# Designing a nanobody against an anti-sigma factor antagonist

The target was an anti-sigma factor antagonist from Acetobacteraceae.

Target sequence: MDLAFETLPSGALCIALTGRLDITGASAVELRFTALAAGHKAVVVDMDGVEFMASMGLRLLVMAARAANSKGGRLVLWRPRPVVADVITTSGLDALLPMVTELSEAESRVQA

Starting nanobody, numbered sequentially along the chain: EVQLVESGGGLVQAGGSLRLSCVASGIHHRQQKGAWYRQPPGNERDWVATIFWRQYGIADSVKGRFTVSRDNAKNTLYLQMNSLEPEDTATYYCWDITDTIWGQGTLVTVSS

Predicted complex (target, then binder):
């Protein structure tokens, strides 16, 4: 599991995750991901590179979204693959973890 | 090899209460994470409640009447249903986030 990030022209932070978001993958990026998500008001998580997500990966995303929301920020998932999106929706967590397919929509959502 | 078995359904008069259980078998004890759904006769499954680590979610239609909880020592999720209405008549299913599986369902019938 690899993590890259950049600041978008809108000022939003884009965090790109690549690999498997299982126990090992979530642990590998937890500190960096949490610090980046907590440090910014507008966070877009690019999920296109996430092949698979287990419950520990889902926990990482939920905790980051809650942390952002508690500080008046917003976190949005951009282009999660169907297998990942289905788990989030079926688990009833899509209100906490909004998912979009277009970057412009992601940026609009996080600008609140 | 994990299986979910719902129980506690039955016939109850409007205004009554039921407590549904969802027992996960074939596993060692673990942190239970899941959702409750219901399927009214002839309709699709509707999300009811979610428990995921410290995150709770309750559908607006049952907020204030239903409560989700767990007993990790027994590998069990619970749905406490109070002030039942005829519209709550459905087969209730549990969804396990960890293993991404459904239970077989338990029928709840609320008579007027």
């Amino acid at each position: 599991m690899d993590l890259a990030f950049e600041t978008l022209p809108s000022g939003a932070l884009c965090i790109a995750l690549t690999g498997r978001l299982d126990i090992t993958g979530a642990s590998a990026v937890e500190l960096r991901f949490t610090a980046l998500a907590a440090g910014h008001k507008a966070v877009v998580v690019d999920m296109d590179g996430v092949e698979f997500m287990a419950s520990m990966g889902l926990r990482l995303l939920v905790m980051a979204a809650r942390a952002a929301n508690s500080k008046g920020g917003r976190l949005v998932l951009w282009r999660p693959r169907p297998v990942v999106a289905d788990v989030i929706t079926t688990s009833g967590l899509d209100a906490l973890l909004p998912m979009v397919t277009e970057l412009s929509e992601a940026e609009s959502r996080v600008q609140a | 090899e994990v299986q979910l078995v719902e129980s506690g359904g039955g016939l109850v008069q409007a205004g009554g209460s039921l407590r549904l259980s969802c027992v996960a078998s074939g596993i060692h004890h673990r942190q239970q994470k899941g959702a409750w759904y219901r399927q009214p006769p002839g309709n699709e499954r509707d999300w009811v409640a979610t428990i995921f680590w410290r995150q709770y979610g309750i559908a607006d239609s049952v907020k204030g009447r239903f409560t989700v909880s767990r007993d990790n020592a027994k590998n069990t999720l619970y749905l406490q249903m109070n002030s039942l209405e005829p519209e709550d008549t459905a087969t209730y299913y549990c969804w396990d986030i960890t293993d991404t599986i459904w239970g077989q369902g338990t029928l709840v019938t609320v008579s007027s």

All structures and binding effects here were computed rather than measured, and could be mistaken.

## Candidate 1

Carrying A to L at position 35, F to L at 52, R to Y at 54 and T to I at 98, the binder was probably much weaker than the starting design. It had no reliable pose. Three of the original residues only grazed the target, but F52, in CDR2, had rested on the target's L58, R59, V62 and L93. Leucine may have covered that patch poorly, though four simultaneous edits left the cause open.

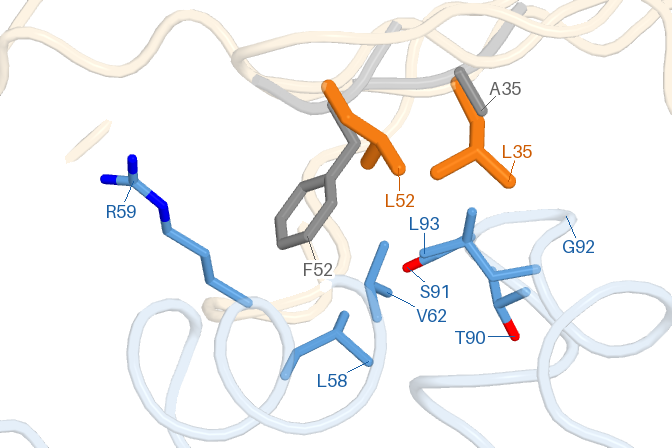
F to L at 52 and A to L at 35, laid onto the earlier pose near target L58, R59, V62 and T90 to L93, with old side chains gray, new ones orange and target residues blue. In every panel, a dashed line is a polar contact in that particular model; the description keeps to bonds found in a majority of the models.

## Candidate 2

Against the target, K to L at position 33, R to D at 54, G to V at 57 and I to M at 97 made for a better predicted binder, and all four were kept. D54 formed a salt bridge with target R59, replacing an arginine that had brushed the like-charged R66. L33 packed against target S55, V57 reached L93, and M97, in CDR3, lay on A54, S55 and V87 where isoleucine had touched S91.

The pose also shifted. The binder's W47 and T50 gained contacts with target S91, while its W95 lost a hydrogen bond there and its Y37 and W102 stopped packing on T90. Better charge pairing and added nonpolar contact plausibly both helped.

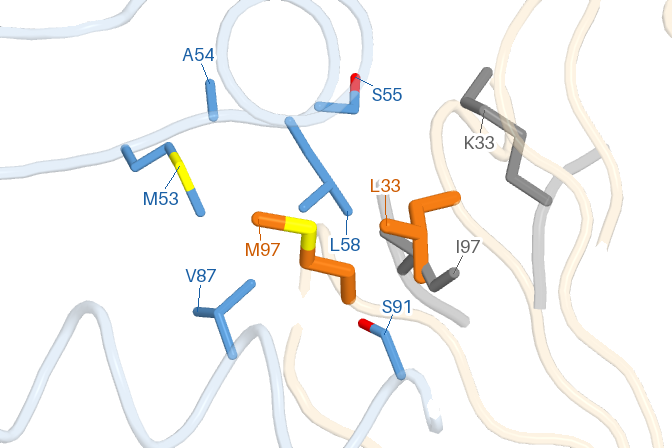
I to M at 97 and K to L at 33, with target M53, A54, S55, L58, V87 and S91.

## Candidate 3

The next edit was F to S at position 52. Relative to the best design so far, candidate 2, predicted affinity fell steeply, and no convincing pose remained. A small polar serine could hardly replace a ring spanning target L58, R59, V62 and L93. Made alone, this edit pointed to position 52 as an anchor.

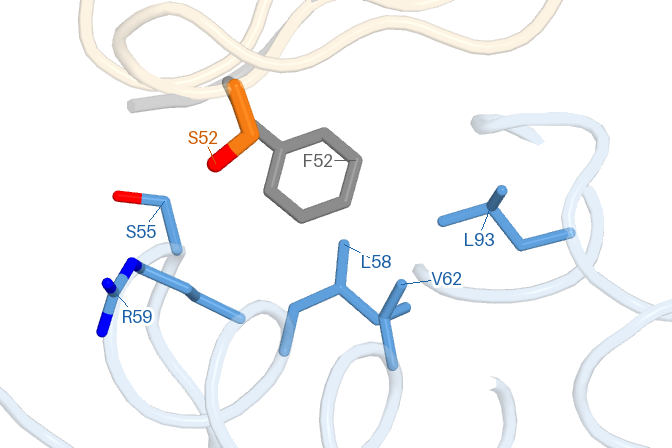
F to S at 52, laid onto the earlier pose beside target S55, L58, R59, V62 and L93.

## Candidate 4

Here Q to A at position 32, Q to R at 55 and V to D at 57 sharply lowered predicted binding. The complex could not be placed with confidence. The binder's Q55 had touched target M63 and hydrogen-bonded to R66, which an arginine might repel. Aspartate at 57 would have put a charge against the target's nonpolar L93. Either seemed a likelier cause than losing Q32's faint touch on target S55.

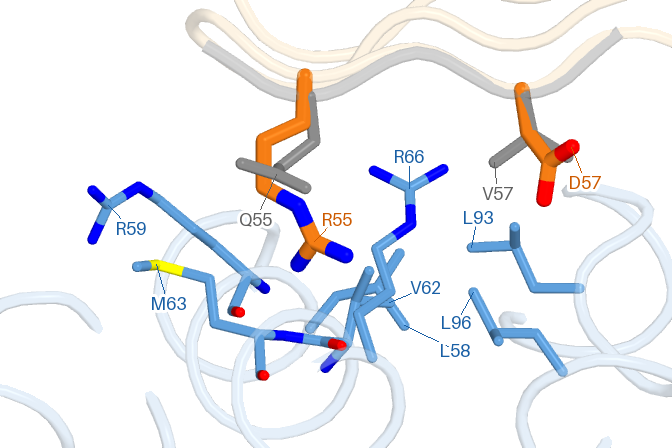
Q to R at 55 and V to D at 57, laid onto the earlier pose near target V62, M63, R66 and L93.

## Candidate 5

As a result of Q to D at position 32, predicted affinity increased, and this became the best design so far. The contacts did not explain it. This CDR1 residue only grazed target S55 before and after, and the binder's L33 actually lost its packing there.

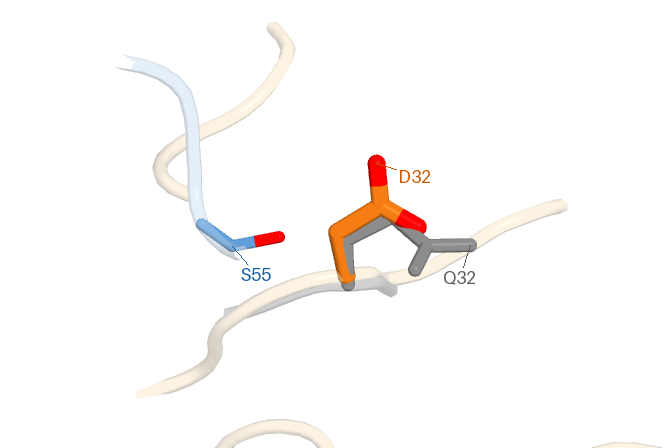
Q to D at 32, beside target S55.

## Candidate 6

Swapping D to A at position 54 left a far weaker predicted binder. The salt bridge and packing with target R59 disappeared, and alanine made no lasting contact. The binder's W47 also lost its hold on target S91, and F52 lost L58. New contacts from its Y37, W95 and M97 evidently did not compensate, suggesting that the charge pair helped seat the whole interface.

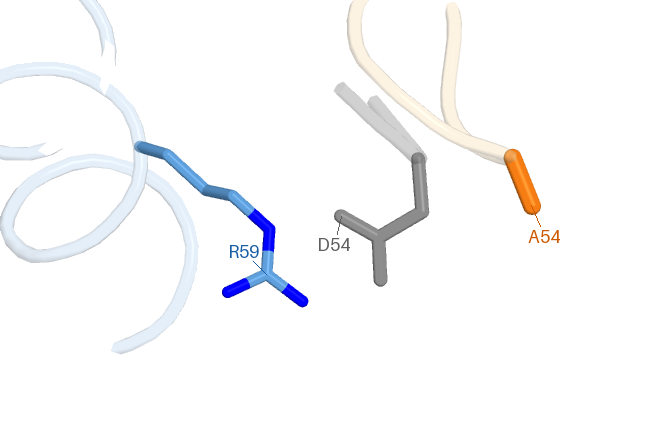
D to A at 54, beside target R59.

## Candidate 7

With D to S at position 32, L to I at 33, D to G at 54 and Y to F at 56, the binder was probably much weaker than candidate 5. S32 still only grazed target S55, I33 packed on S55 and L58 instead of S91, and position 56 lost its backbone hydrogen bond to R66. Glycine at 54 gave up the bridge to target R59, and the binder's W47 and F52 lost the same contacts as in candidate 6. That resemblance made the missing aspartate the main suspect.

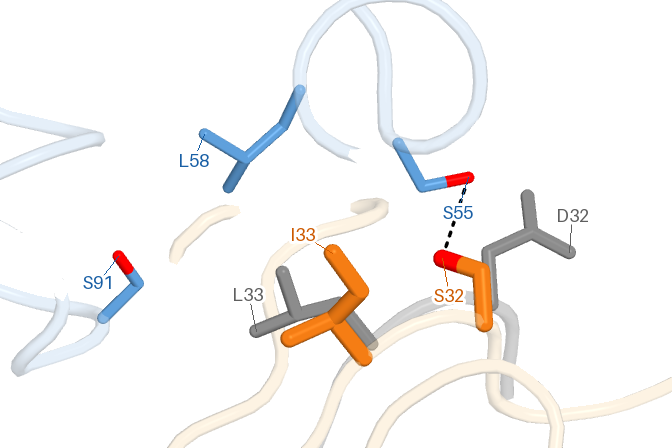
L to I at 33 and D to S at 32, with target S55, L58 and S91.

## Candidate 8

Changing W to S at position 53 made for a much poorer binder in the prediction, with no dependable pose. This CDR2 tryptophan had hydrogen-bonded to target S55 and lain across S55, M56 and R59. Serine could still donate a hydrogen bond, but presumably lacked the reach and surface to cover that helix.

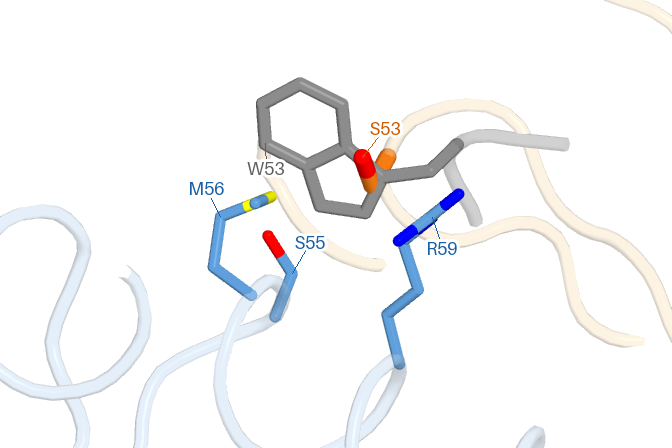
W to S at 53, with target S55, M56 and R59.

## Candidate 9

Next came W to T at position 53 and V to Y at 57. Expected affinity dropped far below that of the best design so far, and the pose was unresolved. Threonine, like serine, was probably too small to replace the indole on target M56 and R59. Tyrosine may also have crowded target L93, but its effect could not be separated.

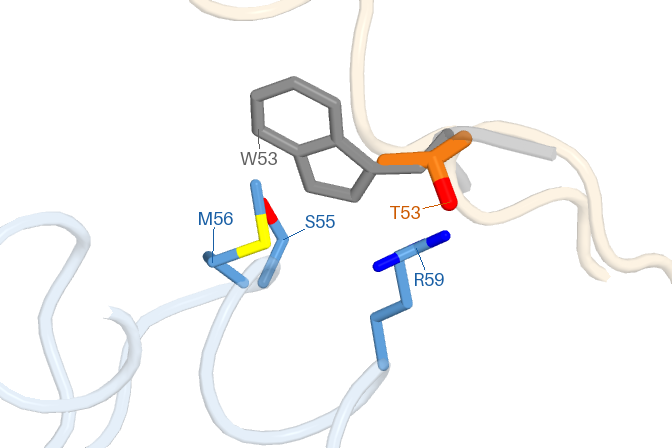
W to T at 53, laid onto the earlier pose beside target S55, M56 and R59.

## Candidate 10

Here W to F at position 53 greatly reduced predicted binding. Phenylalanine still packed against target S55, M56 and R59, but the hydrogen bond to S55 was gone, and the binder's F52 lost contact with L58. An aromatic ring alone seemed insufficient: the site apparently favored the indole's NH, its larger face, or both.

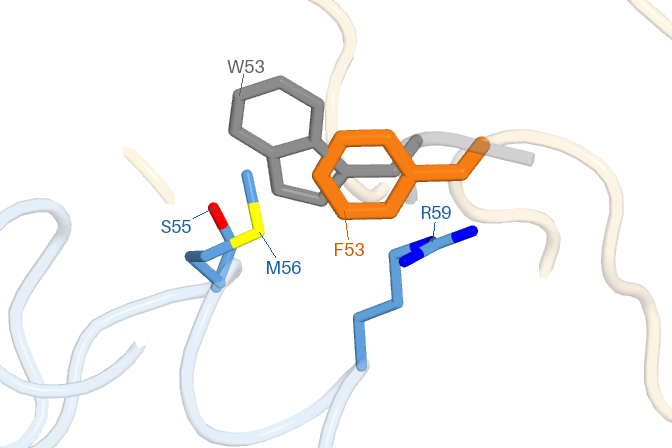
W to F at 53, with target S55, M56 and R59.

## Candidate 11

Following D to W at position 32, L to G at 33 and Y to F at 56, computed affinity rose above that of candidate 5, and all three edits were carried forward. Neither W32 nor G33 touched the target steadily, so L33's packing on target S91 was lost. F56 kept the backbone hydrogen bond to target R66, which needs no side-chain hydroxyl. The binder's W95 gained packing on S91, and its M97 traded target A54 and V87 for L58. Similar gains had appeared in candidates 6 and 7, so the contacts gave no clear explanation.

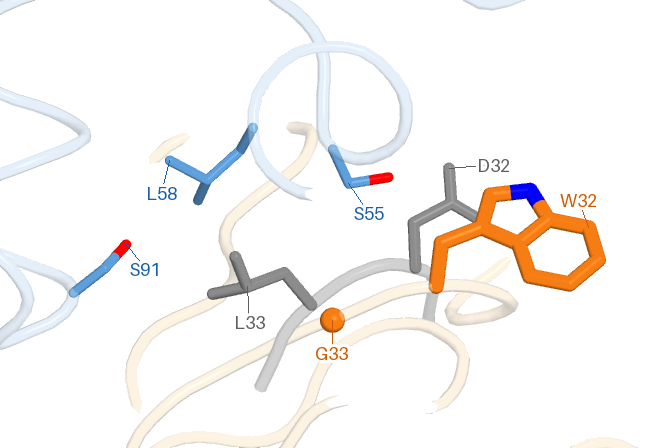
L to G at 33 and D to W at 32, with target S55, L58 and S91.

## Candidate 12

Swapping F to E at position 52 left the binder far weaker in the model than candidate 11, without a trustworthy pose. Although target R59 was nearby, the site also comprised L58, V62 and L93. Burying a carboxylate among them would probably cost more than any charge pairing returned.

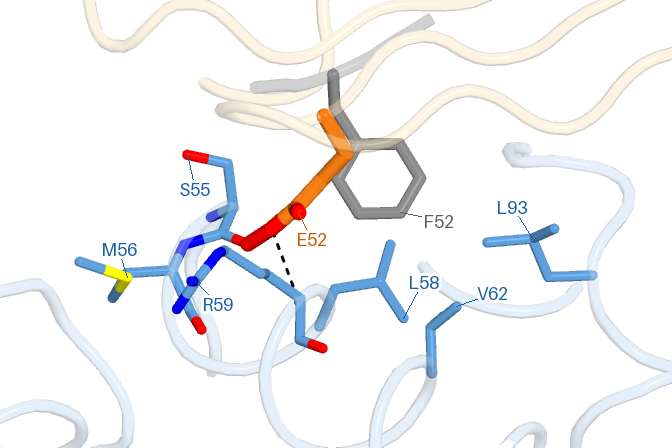
F to E at 52, with target S55, M56, L58, R59, V62 and L93.

## Candidate 13

Carrying W to D at position 32 and F to W at 52, the binder was probably stronger than candidate 11, and it became the best design so far. W52 retained all of phenylalanine's partners on the target, added packing on S55, and hydrogen-bonded to that residue's backbone. D32 now packed against and hydrogen-bonded to S55 as well, while the binder's Q55 lost a contact with target V62. The indole seemed well suited to a greasy patch with a polar edge, though neither edit could be credited alone.

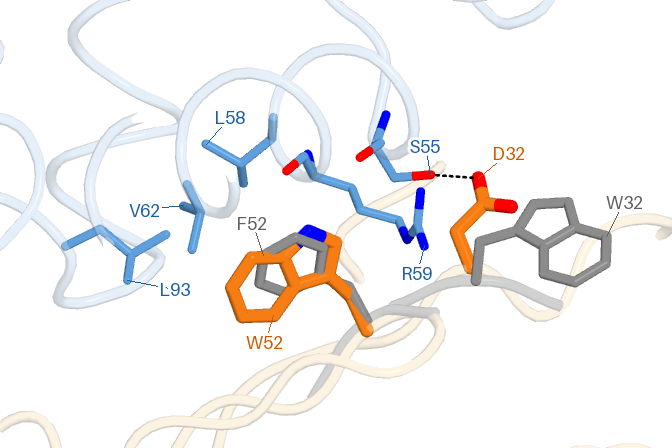
F to W at 52 and W to D at 32, with target S55, L58, R59, V62 and L93.

## Candidate 14

Together, R to K at position 30, W to I at 53 and W to F at 95 made for a much worse predicted binder, with no settled pose. R30 had made no steady contact, whereas W95, in CDR3, had rested on target T90 and S91. Isoleucine at 53 offered neither a flat ring nor a hydrogen bond to target S55, and earlier results there made it the likeliest cause.

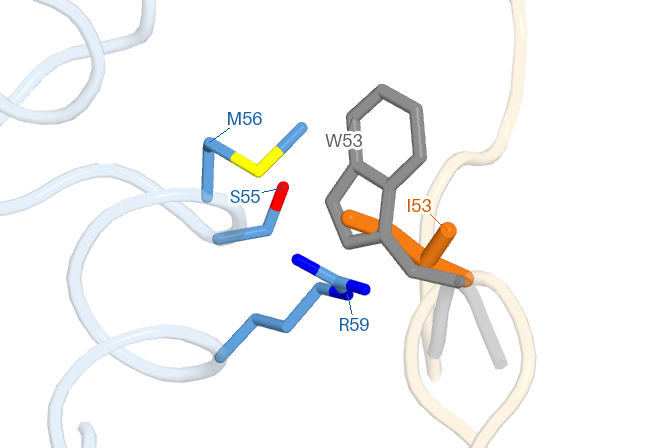
W to I at 53, laid onto the earlier pose beside target S55, M56 and R59.

## Candidate 15

The next pair was D to E at position 54 and W to N at 95. Relative to the best design so far, modelled affinity was greatly lowered, and no reliable pose emerged. Glutamate kept the charge, but its extra length may have misaligned the bridge to target R59. Asparagine offered much less surface to target T90 and S91. Either could have been responsible.

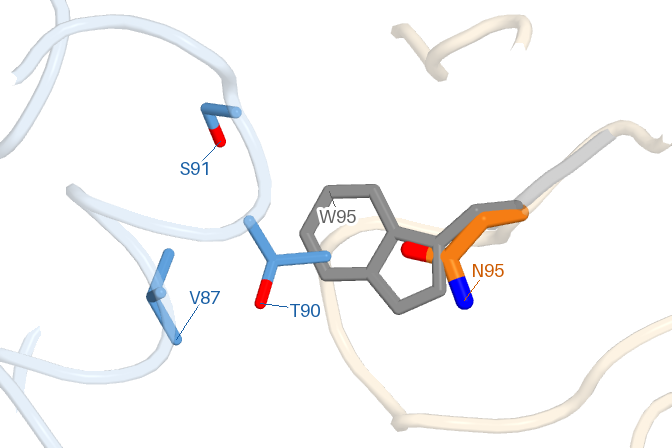
W to N at 95, laid onto the earlier pose near target V87, T90 and S91.

## Candidate 16

Here W to Y at position 53, W to D at 95 and M to Q at 97 strongly reduced expected binding. The pose was uncertain, so any explanation was tentative. Tyrosine may not have reproduced the indole's bond to target S55, while the CDR3 edits put polar groups where W95 had covered target T90 and S91 and M97 had met S55 and L58.

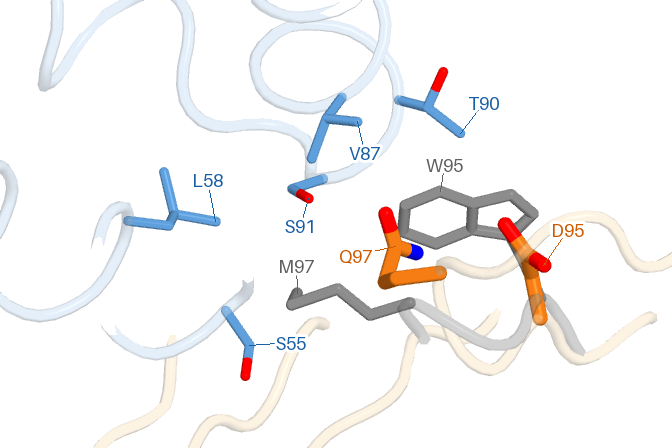
M to Q at 97 and W to D at 95, laid onto the earlier pose near target S55, L58, V87, T90 and S91.

## Candidate 17

As a result of R to I at position 30 and M to D at 97, predicted affinity decreased steeply, leaving no credible pose. Since R30 had no steady partner on the target, the likelier cause was replacing a flexible, nonpolar methionine with a short, charged side chain beside target L58.

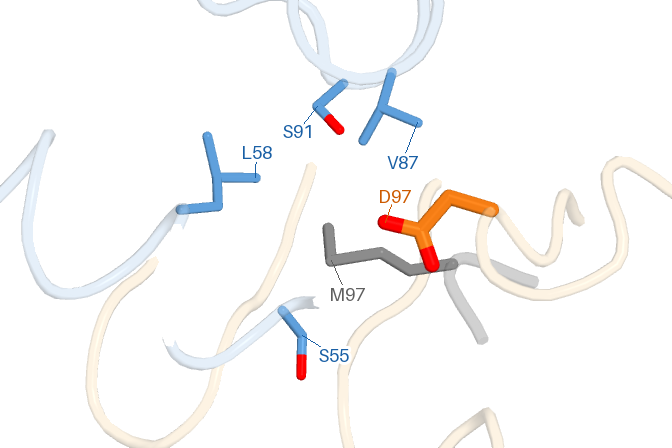
M to D at 97, laid onto the earlier pose near target S55, L58, V87 and S91.

## What the target wants from a binder

The best design overall was candidate 13, predicted to bind far better than the start and with a confidently modelled interface. It differed from the start at D32, G33, W52, D54, F56, V57 and M97.

Final sequence: EVQLVESGGGLVQAGGSLRLSCVASGIHHRQDGGAWYRQPPGNERDWVATIWWDQFVIADSVKGRFTVSRDNAKNTLYLQMNSLEPEDTATYYCWDMTDTIWGQGTLVTVSS

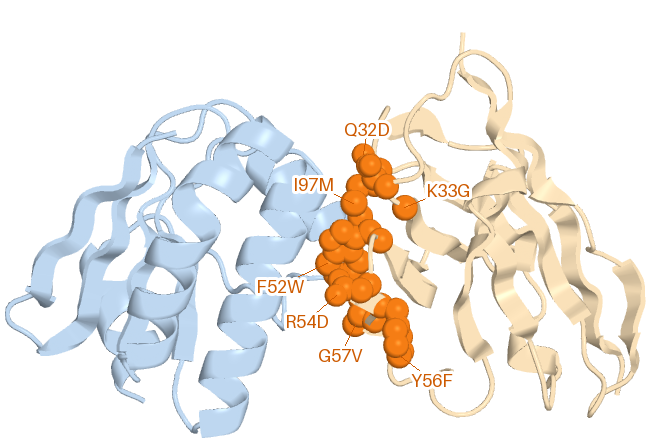
The whole final complex, with the target pale blue, the binder pale orange and side chains that differ from the start as orange spheres.

The predictions favored a CDR2 fitted closely to the target helix running from S55 to R66. Binder position 52 needed a large aromatic over target L58, R59, V62 and L93, with tryptophan also bonding to the S55 backbone. Position 53 needed tryptophan against target S55, M56 and R59, and position 54 an aspartate paired with R59. The binder's Q55 and the backbone of F56 held target R66.

Around that core, on less isolated evidence, the predictions favored nonpolar V57 against target L93, M97 against L58, and D32 bonded to S55. The binder's W95 covered target T90 and S91, joined there by Y37, W47, T50 and W102, which were never edited.

The clearest things to avoid were small or charged residues at binder position 52, replacing W53 even with phenylalanine, and removing the acid at 54. Arginine at 55, aspartate at 57, and smaller or more polar residues at 95 and 97 also accompanied large predicted losses, but only in combination with other edits.